# Side-chain replacements in an antibody Fv against a DUF3343 protein

The target was a DUF3343 domain-containing protein from Oscillospiraceae.

Target sequence: MNTTAVSMPSVTLAIKAKRMFNEQGFTCTVKRAANVSENGCTHMIVVNGAPEIVIAFLDKYNIAYGKLLGGAMPQ

Starting Fv, with heavy chain (HC) and light chain (LC) each numbered sequentially: VH: QVQLVQSGAEVKKPGASVKVSCKASGYTFTQYTMHWVRQAPGQGLEWMGETFPKSGRATYNEKFKGKATMTRDTSTSTAYMELSSLRSEDTAVYYCTIMKFEQLYLAYWGQGTLVTVSS VL: DIVMTQTPLSLSVTPGQPASISCRSSQSLLVSNGLILLEWYLQKPGQSPKLLIYKASNRASGVPDRFSGSGSGTGFTLKISRVEAEDVGVYYCFQSRQLPETFGGGTKLEIK

In silico complex, binder last:
């Protein structure tokens, strides 16, 4: 039961990612990032998947993202 | 068990259309992407595109845009691929296959549908 | 598009001998954290393709341990330690890293 958070450059990209993940059977939610990263990311997604799988889908469907916020998420 | 059962072989004339069906069972139809792969006689495999059954959205290999239209009917758990303006070079076996989520590989394949285009 | 190039185009092997098939991608298939999105499929005569190897080196369920996969970001190898008659068919590498997803051209394995 892995949960992955990824920072997103915009709410538009976060929503695009949410739709893409939900279409494929993941649970993905969008949250506002309280501490915006140095990349200017204002939002994040939280996905029920292993970090490498989540990044693979973002890359495959060409959805720009900021960075992994870590795999150390509460479960 | 997961099964993908495709419609039977078709013989068509140039200029016609054909619609291949792929009936799915043994899993939740809306939770895996449906992919289509073609194989011309004596040749290799080509990825044609995919459908997200939950939304009905499709993503096409550019080579097949305008040639192929991929749809589905969630009430019958059936995916469809329509080929328009058939030419002899469209003669091939067409496979449906699903991508197992979380692992990113083509886990289950239909038996294939031979479409023959001849005058 | 990521081009997948397989060599050889065909090979003929005496039963019990090893076989090796190479696949090269035009771009890296490595995702962050070490995930490699390279698969090998076998299509036996008259059959649909069947998964052999995923993530470059993991055998699919039911695949004999004489099959092994290895590879770096753009170069990959499928090895069969001892070829058996049932291994006859066409082997395809495949990448799912980037759309469009692409297959290699295939390598036909025959028994000598």
């Amino acid at each position: 039961m892995n949960t992955t958070a990824v920072s997103m450059p915009s709410v538009t990209l976060a929503i695009k990612a949410k739709r893409m993940f939900n279409e494929q059977g993941f649970t993905c939610t969008v949250k506002r990032a309280a501490n915006v990263s140095e990349n200017g990311c204002t939002h994040m997604i939280v996905v029920n998947g292993a970090p490498e799988i989540v990044i693979a889908f973002l890359d495959k469907y060409n959805i720009a993202y900021g960075k992994l916020l870590g795999g150390a998420m509460p479960q | 068990q997961v099964q993908l059962v495709q419609s039977g072989a078709e013989v068509k004339k140039p200029g016609a259309s054909v619609k291949v069906s792929c009936k799915a069972s043994g899993y939740t139809f809306t939770q895996y992407t449906m992919h289509w792969v073609r194989q011309a006689p004596g040749q290799g495999l080509e990825w044609m595109g995919e459908t997200f059954p939950k939304s009905g959205r499709a993503t096409y290999n550019e080579k097949f845009k305008g040639k192929a239209t991929m749809t589905r009917d969630t009430s019958t758990s059936t995916a469809y691929m329509e080929l328009s303006s058939l030419r002899s070079e469209d003669t091939a076996v067409y496979y449906c296959t699903i991508m197992k989520f979380e692992q990113l590989y083509l886990a289950y394949w239909g038996q294939g549908t031979l479409v023959t285009v001849s005058s | 598009d990521i081009v997948m190039t397989q060599t050889p185009l065909s090979l003929s092997v005496t039963p019990g001998q090893p076989a090796s098939i190479s696949c090269r991608s035009s771009q890296s298939l490595l995702v962050s954290n070490g995930l490699i999105l390279l698969e090998w499929y076998l299509q036996k005569p008259g059959q649909s393709p069947k998964l052999l190897i995923y993530k470059a080196s993991n055998r699919a369920s039911g695949v004999p341990d004489r099959f092994s996969g290895s590879g770096s970001g753009t170069g990959f190898t499928l090895k069969i330690s001892r070829v058996e008659a049932e291994d006859v068919g066409v082997y395809y590498c495949f990448q799912s890293r980037q759309l469009p997803e692409t297959f290699g051209g295939g390598t036909k394995l025959e028994i000598k």

All structures and effects described here are predictions from models, and none has been checked by experiment.

## LC R to L at position 97

Replacing R with L at LC position 97, in CDR-L3, lowered computed binding. The arginine had lain against target D59 and formed a salt bridge with it, whereas leucine only grazed target K60. Losing a polar partner for the aspartate probably explained the drop. The starting design remained the template.

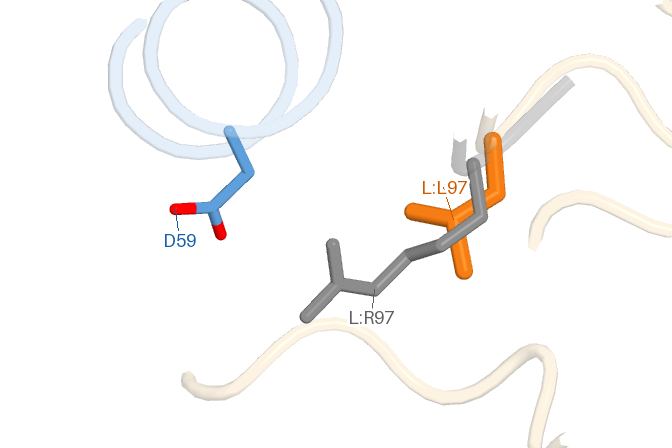
LC R to L at position 97 near target D59, with the old side chain gray, the new one orange and target residues blue. These views use one predicted model apiece and draw its polar contacts as dashes; the text follows the consensus of the predictions, so the two can differ.

## LC L to I at position 35

L to I at LC position 35, in CDR-L1, was predicted to be neutral. Both isomers rested against target E52, so moving the branch point apparently mattered little. The template kept its leucine.

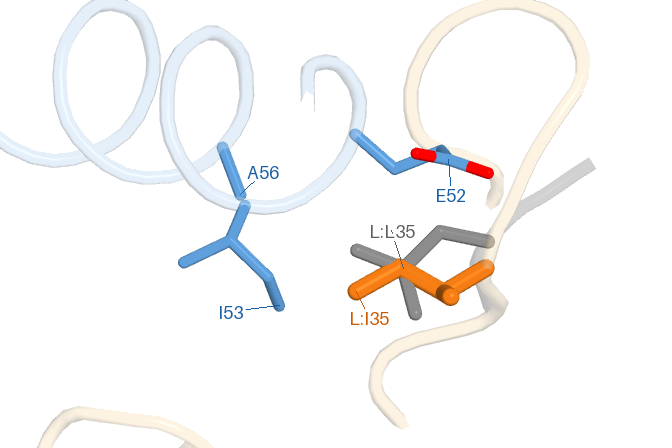
LC L to I at position 35, with target E52, I53 and A56.

## LC R to Y at position 97

The variant with R to Y at LC position 97 scored about level with the template and was not adopted. Tyrosine packed against target D59 and replaced the salt bridge with a hydrogen bond. This suggested that a neutral hydrogen-bond donor could stand in for the positive charge.

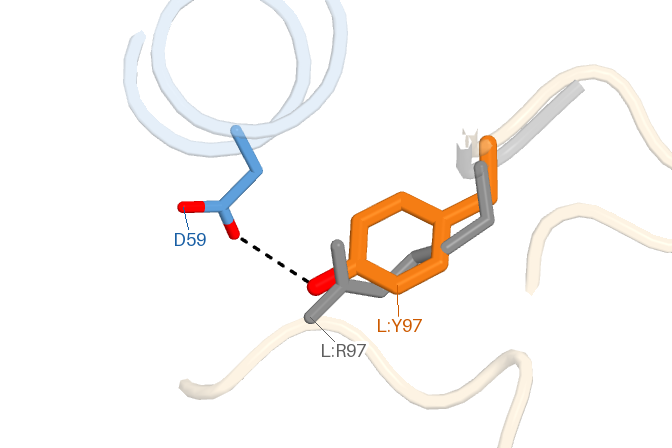
LC R to Y at position 97, with target D59.

## HC F to W at position 52

F to W at HC position 52, in CDR-H2, was predicted to be deleterious and was discarded. Phenylalanine had nestled against target E23, Q24 and Y61. Tryptophan kept those neighbors and also reached target M20, so the contacts did not explain the decline, although the larger ring may have fitted less comfortably.

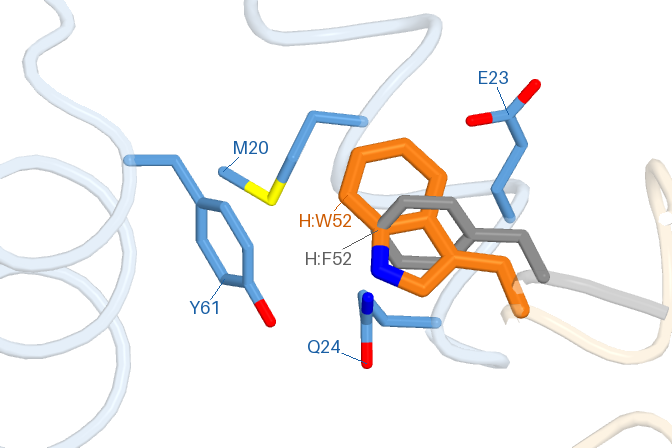
HC F to W at position 52, with target M20, E23, Q24 and Y61.

## HC R to K at position 57

Computed binding went down with R to K at HC position 57, in CDR-H2. Lysine preserved the salt bridge to target E23 and also packed against that residue. Charge alone therefore seemed insufficient, perhaps because arginine's flat guanidinium group offers a carboxylate better hydrogen-bond geometry. Arginine stayed.

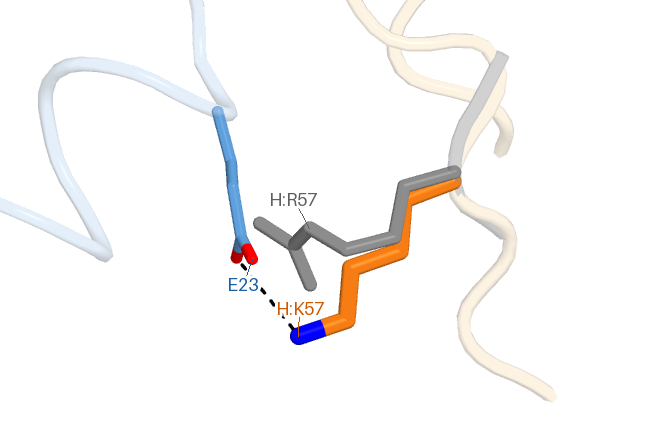
HC R to K at position 57 with target E23, the old binder superimposed on the new pose.

## HC T to Q at position 30

T to Q at HC position 30, in CDR-H1, left computed binding essentially unchanged. Both residues merely brushed target E23, so the longer side chain found no new partner. The template was unaltered.

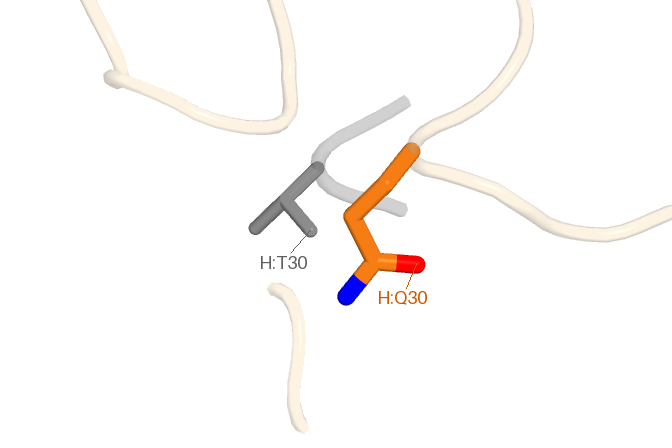
HC T to Q at position 30, with no target residue near enough to draw.

## LC L to Y at position 35

With L to Y at LC position 35, the variant was inferior by the score and was set aside. Tyrosine retained leucine's contact with target E52 and extended to target I53. The wider contact brought no benefit, possibly because a rigid aromatic ring was awkward against this helix.

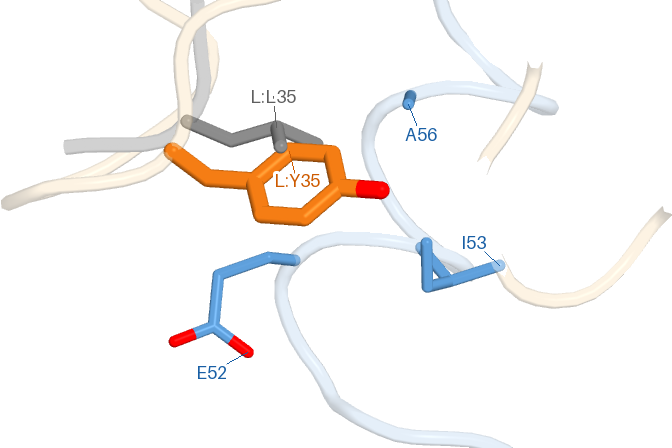
LC L to Y at position 35, with target E52, I53 and A56.

## LC S to P at position 96

S to P at LC position 96, in CDR-L3, was predicted to be beneficial. Serine had made only marginal contact with target K60, while proline formed a hydrogen bond to it through the binder's backbone. Proline restricts backbone rotation and may have held its carbonyl toward the lysine. This variant became the template.

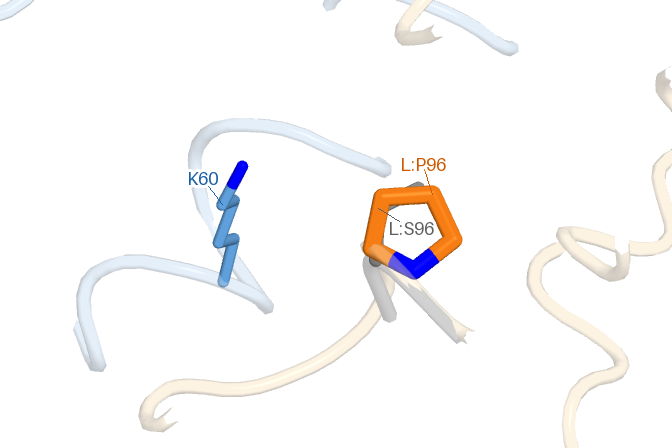
LC S to P at position 96, with target K60.

## LC P to K at position 96 and L to Y at position 99

Combining P to K at LC position 96 with L to Y at LC position 99 was predicted to be severely damaging. In the template, LC P96 had hydrogen-bonded to target K60, and LC L99 had lain against target K60 and Y61. The variant could not be placed reliably on the target, leaving its contacts unknown. Repulsion between lysines or crowding by tyrosine was plausible, but neither replacement could be blamed individually. Both were dropped.

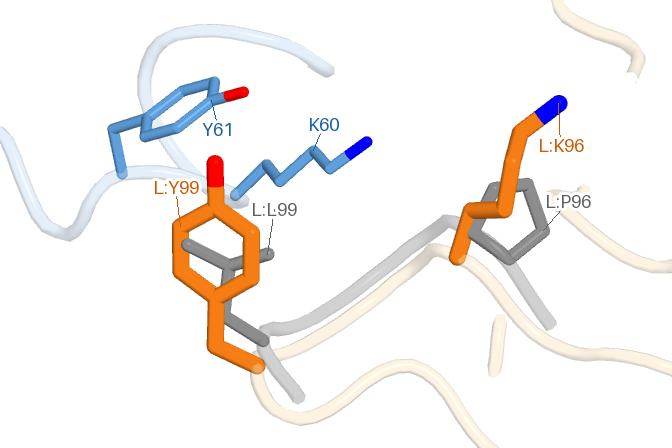
LC P to K at position 96 and L to Y at position 99 with target K60 and Y61, the variant superimposed on the earlier design's pose.

## HC E to F at position 50

Computed binding fell sharply after E to F at HC position 50, in CDR-H2. Glutamate had both touched target Y61 and hydrogen-bonded to it. Phenylalanine kept the packing but could not accept that bond, which suggested that the polar interaction was the valuable part. The template retained glutamate.

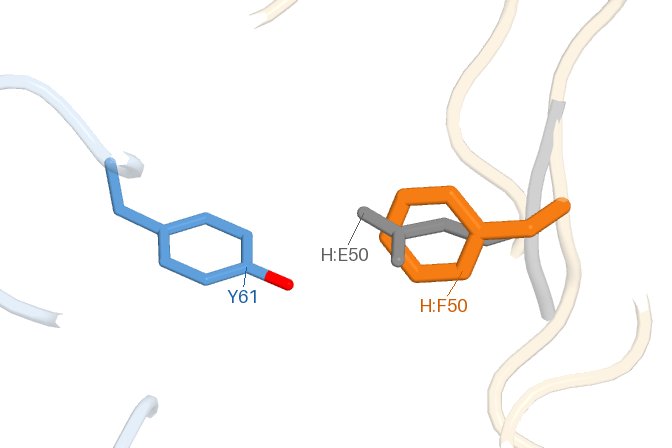
HC E to F at position 50, with target Y61.

## HC F to Q at position 101

The variant carrying F to Q at HC position 101, in CDR-H3, was superior by the score. Phenylalanine had leaned on target F26, in a loop. Glutamine kept that contact, added packing against target Q24 and F57, and hydrogen-bonded to the backbone of target Q24. Its flexible, amide-tipped side chain seemed well suited to a site mixing aromatic rings with accessible backbone.

Elsewhere, HC E50 stopped packing against target Y61, HC F52 lost contact with target Q24, and LC R97 lost its salt bridge to target D59. The gain evidently outweighed these losses, and the variant became the template.

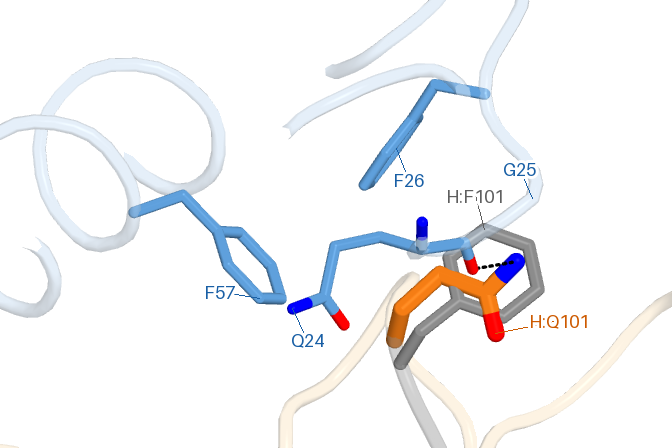
HC F to Q at position 101, with target Q24, G25, F26 and F57.

## LC R to E at position 97

R to E at LC position 97 was predicted to be strongly deleterious and was rejected. Arginine had only skimmed target D59 and K60 in this template, yet with glutamate no dependable binding pose emerged. A negative charge near target D59 may have been repelled, so even a light contact could be sensitive to charge.

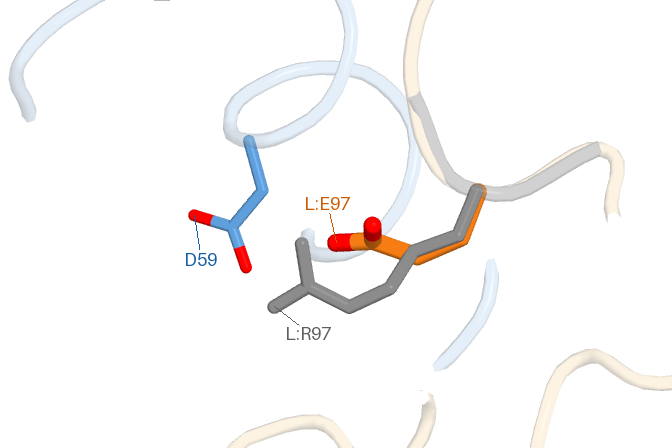
LC R to E at position 97 with target D59, the variant superimposed on the earlier design's pose.

## LC R to Y at position 97 with LC P96 and HC Q101

On the updated template, R to Y at LC position 97 was again predicted to be neutral. Where arginine made only glancing contacts, tyrosine packed against target A56 and D59 and hydrogen-bonded to the latter. Why this brought no gain was unclear, and arginine was kept.

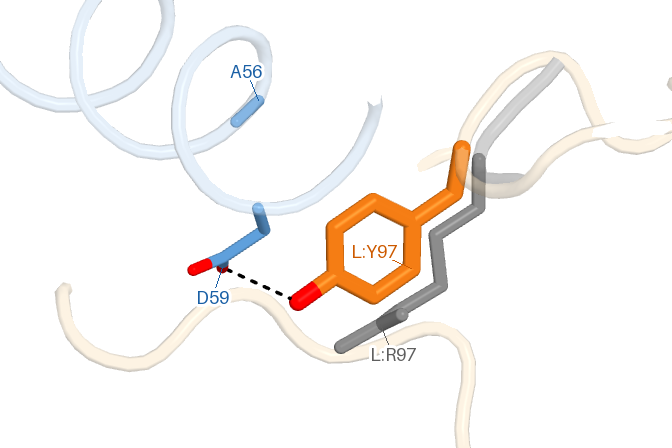
LC R to Y at position 97, with target A56 and D59.

## LC L to M at position 35

L to M at LC position 35 was predicted to be tolerated, with no advantage to carry forward. Methionine extended leucine's contact with target E52 to include target I53, and the salt bridge from LC R97 to target D59 returned. Tyrosine had reached the same residues and fared worse, hinting that this position preferred aliphatic side chains.

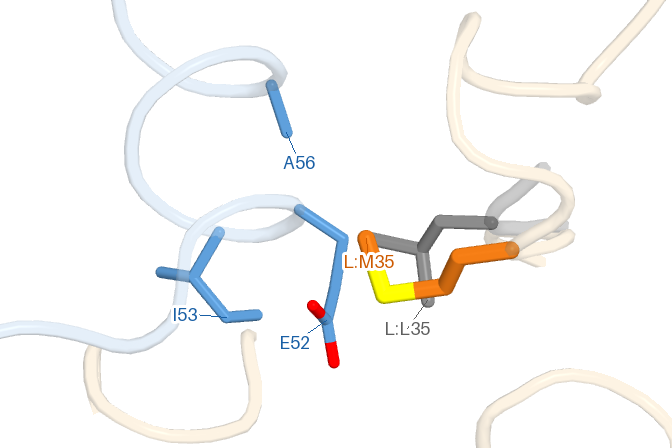
LC L to M at position 35, with target E52, I53 and A56.

## HC T to V at position 33 and LC S to E at position 32

Computed binding went up when T to V at HC position 33, in CDR-H1, was paired with S to E at LC position 32, in CDR-L1. Valine sat against target Q24 as threonine had, with a methyl in place of the hydroxyl. Serine had grazed target I55, whereas glutamate made no lasting target contact. The salt bridge between LC R97 and target D59 was also restored. These contacts gave no clear explanation, and neither replacement was tried alone. Both entered the template.

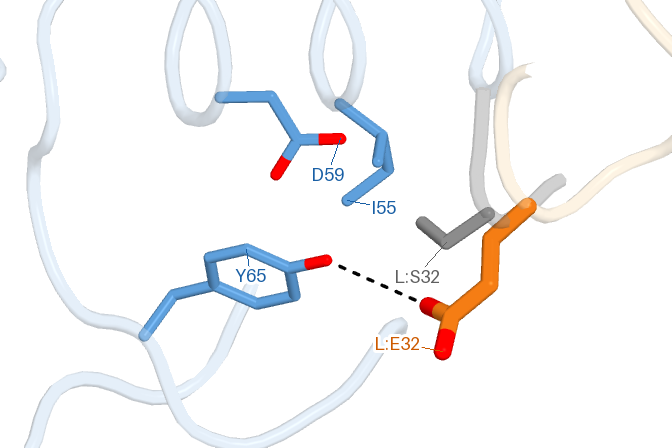
LC S to E at position 32, with target I55, D59 and Y65.

## LC Q to V at position 98

Q to V at LC position 98, in CDR-L3, made no appreciable difference to the score. Both residues sat at the fringe of target K60. LC V31 lost its contact with target I55 and LC R97 its salt bridge, at no evident net cost. The template kept glutamine.

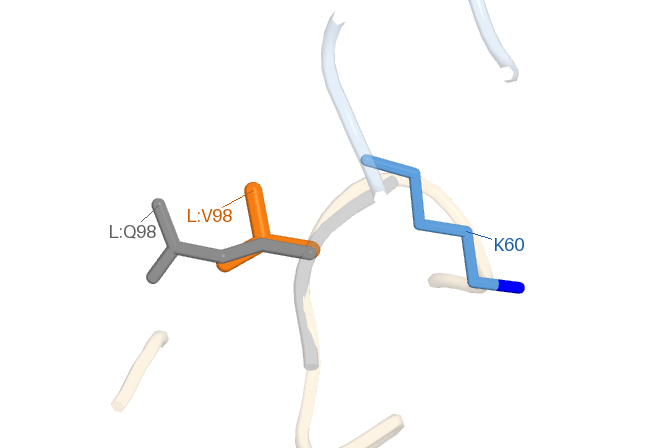
LC Q to V at position 98, with target K60.

## The resulting design

The best design carried T to V at position 33 and F to Q at position 101 in the HC, with S to E at position 32 and S to P at position 96 in the LC. It was far superior to the start by the score, and its interface was predicted with confidence.

Final sequence: VH: QVQLVQSGAEVKKPGASVKVSCKASGYTFTQYVMHWVRQAPGQGLEWMGETFPKSGRATYNEKFKGKATMTRDTSTSTAYMELSSLRSEDTAVYYCTIMKQEQLYLAYWGQGTLVTVSS VL: DIVMTQTPLSLSVTPGQPASISCRSSQSLLVENGLILLEWYLQKPGQSPKLLIYKASNRASGVPDRFSGSGSGTGFTLKISRVEAEDVGVYYCFQPRQLPETFGGGTKLEIK

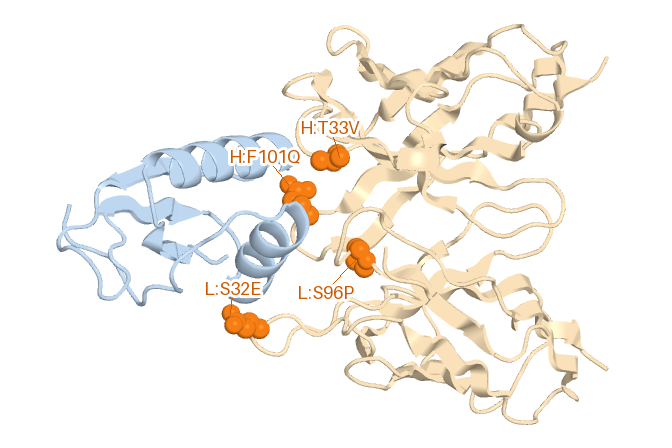
The whole final complex, with the target pale blue, the binder pale orange and side chains that differ from the start as orange spheres.

## What the predictions favored against this target

Around target E23 to F26, the predictions favored polar partners backed by compact packing. Target E23 took a salt bridge from HC R57 and a hydrogen bond from HC S55, with HC F52 alongside. HC Q101 bonded to the backbone of target Q24 while touching target F26 and F57, and HC K54 bonded to the backbone of target N22.

Along the target helix spanning E52 to Y61, they favored an acceptor for target Y61 at HC E50 and a donor for target D59, either R or Y, at LC position 97. Target K60 was held by the backbone of LC P96 and a salt bridge from LC E101. Aliphatic side chains at LC V31, LC L35, LC L99 and HC L104 supplied packing.

The replacements to avoid were F at HC position 50, W at HC position 52, K at HC position 57, Y at LC position 35, L and especially E at LC position 97, and K at LC position 96 combined with Y at LC position 99. Touching more of the target was not enough, and the improvements traceable to single replacements each came with a new hydrogen bond involving backbone.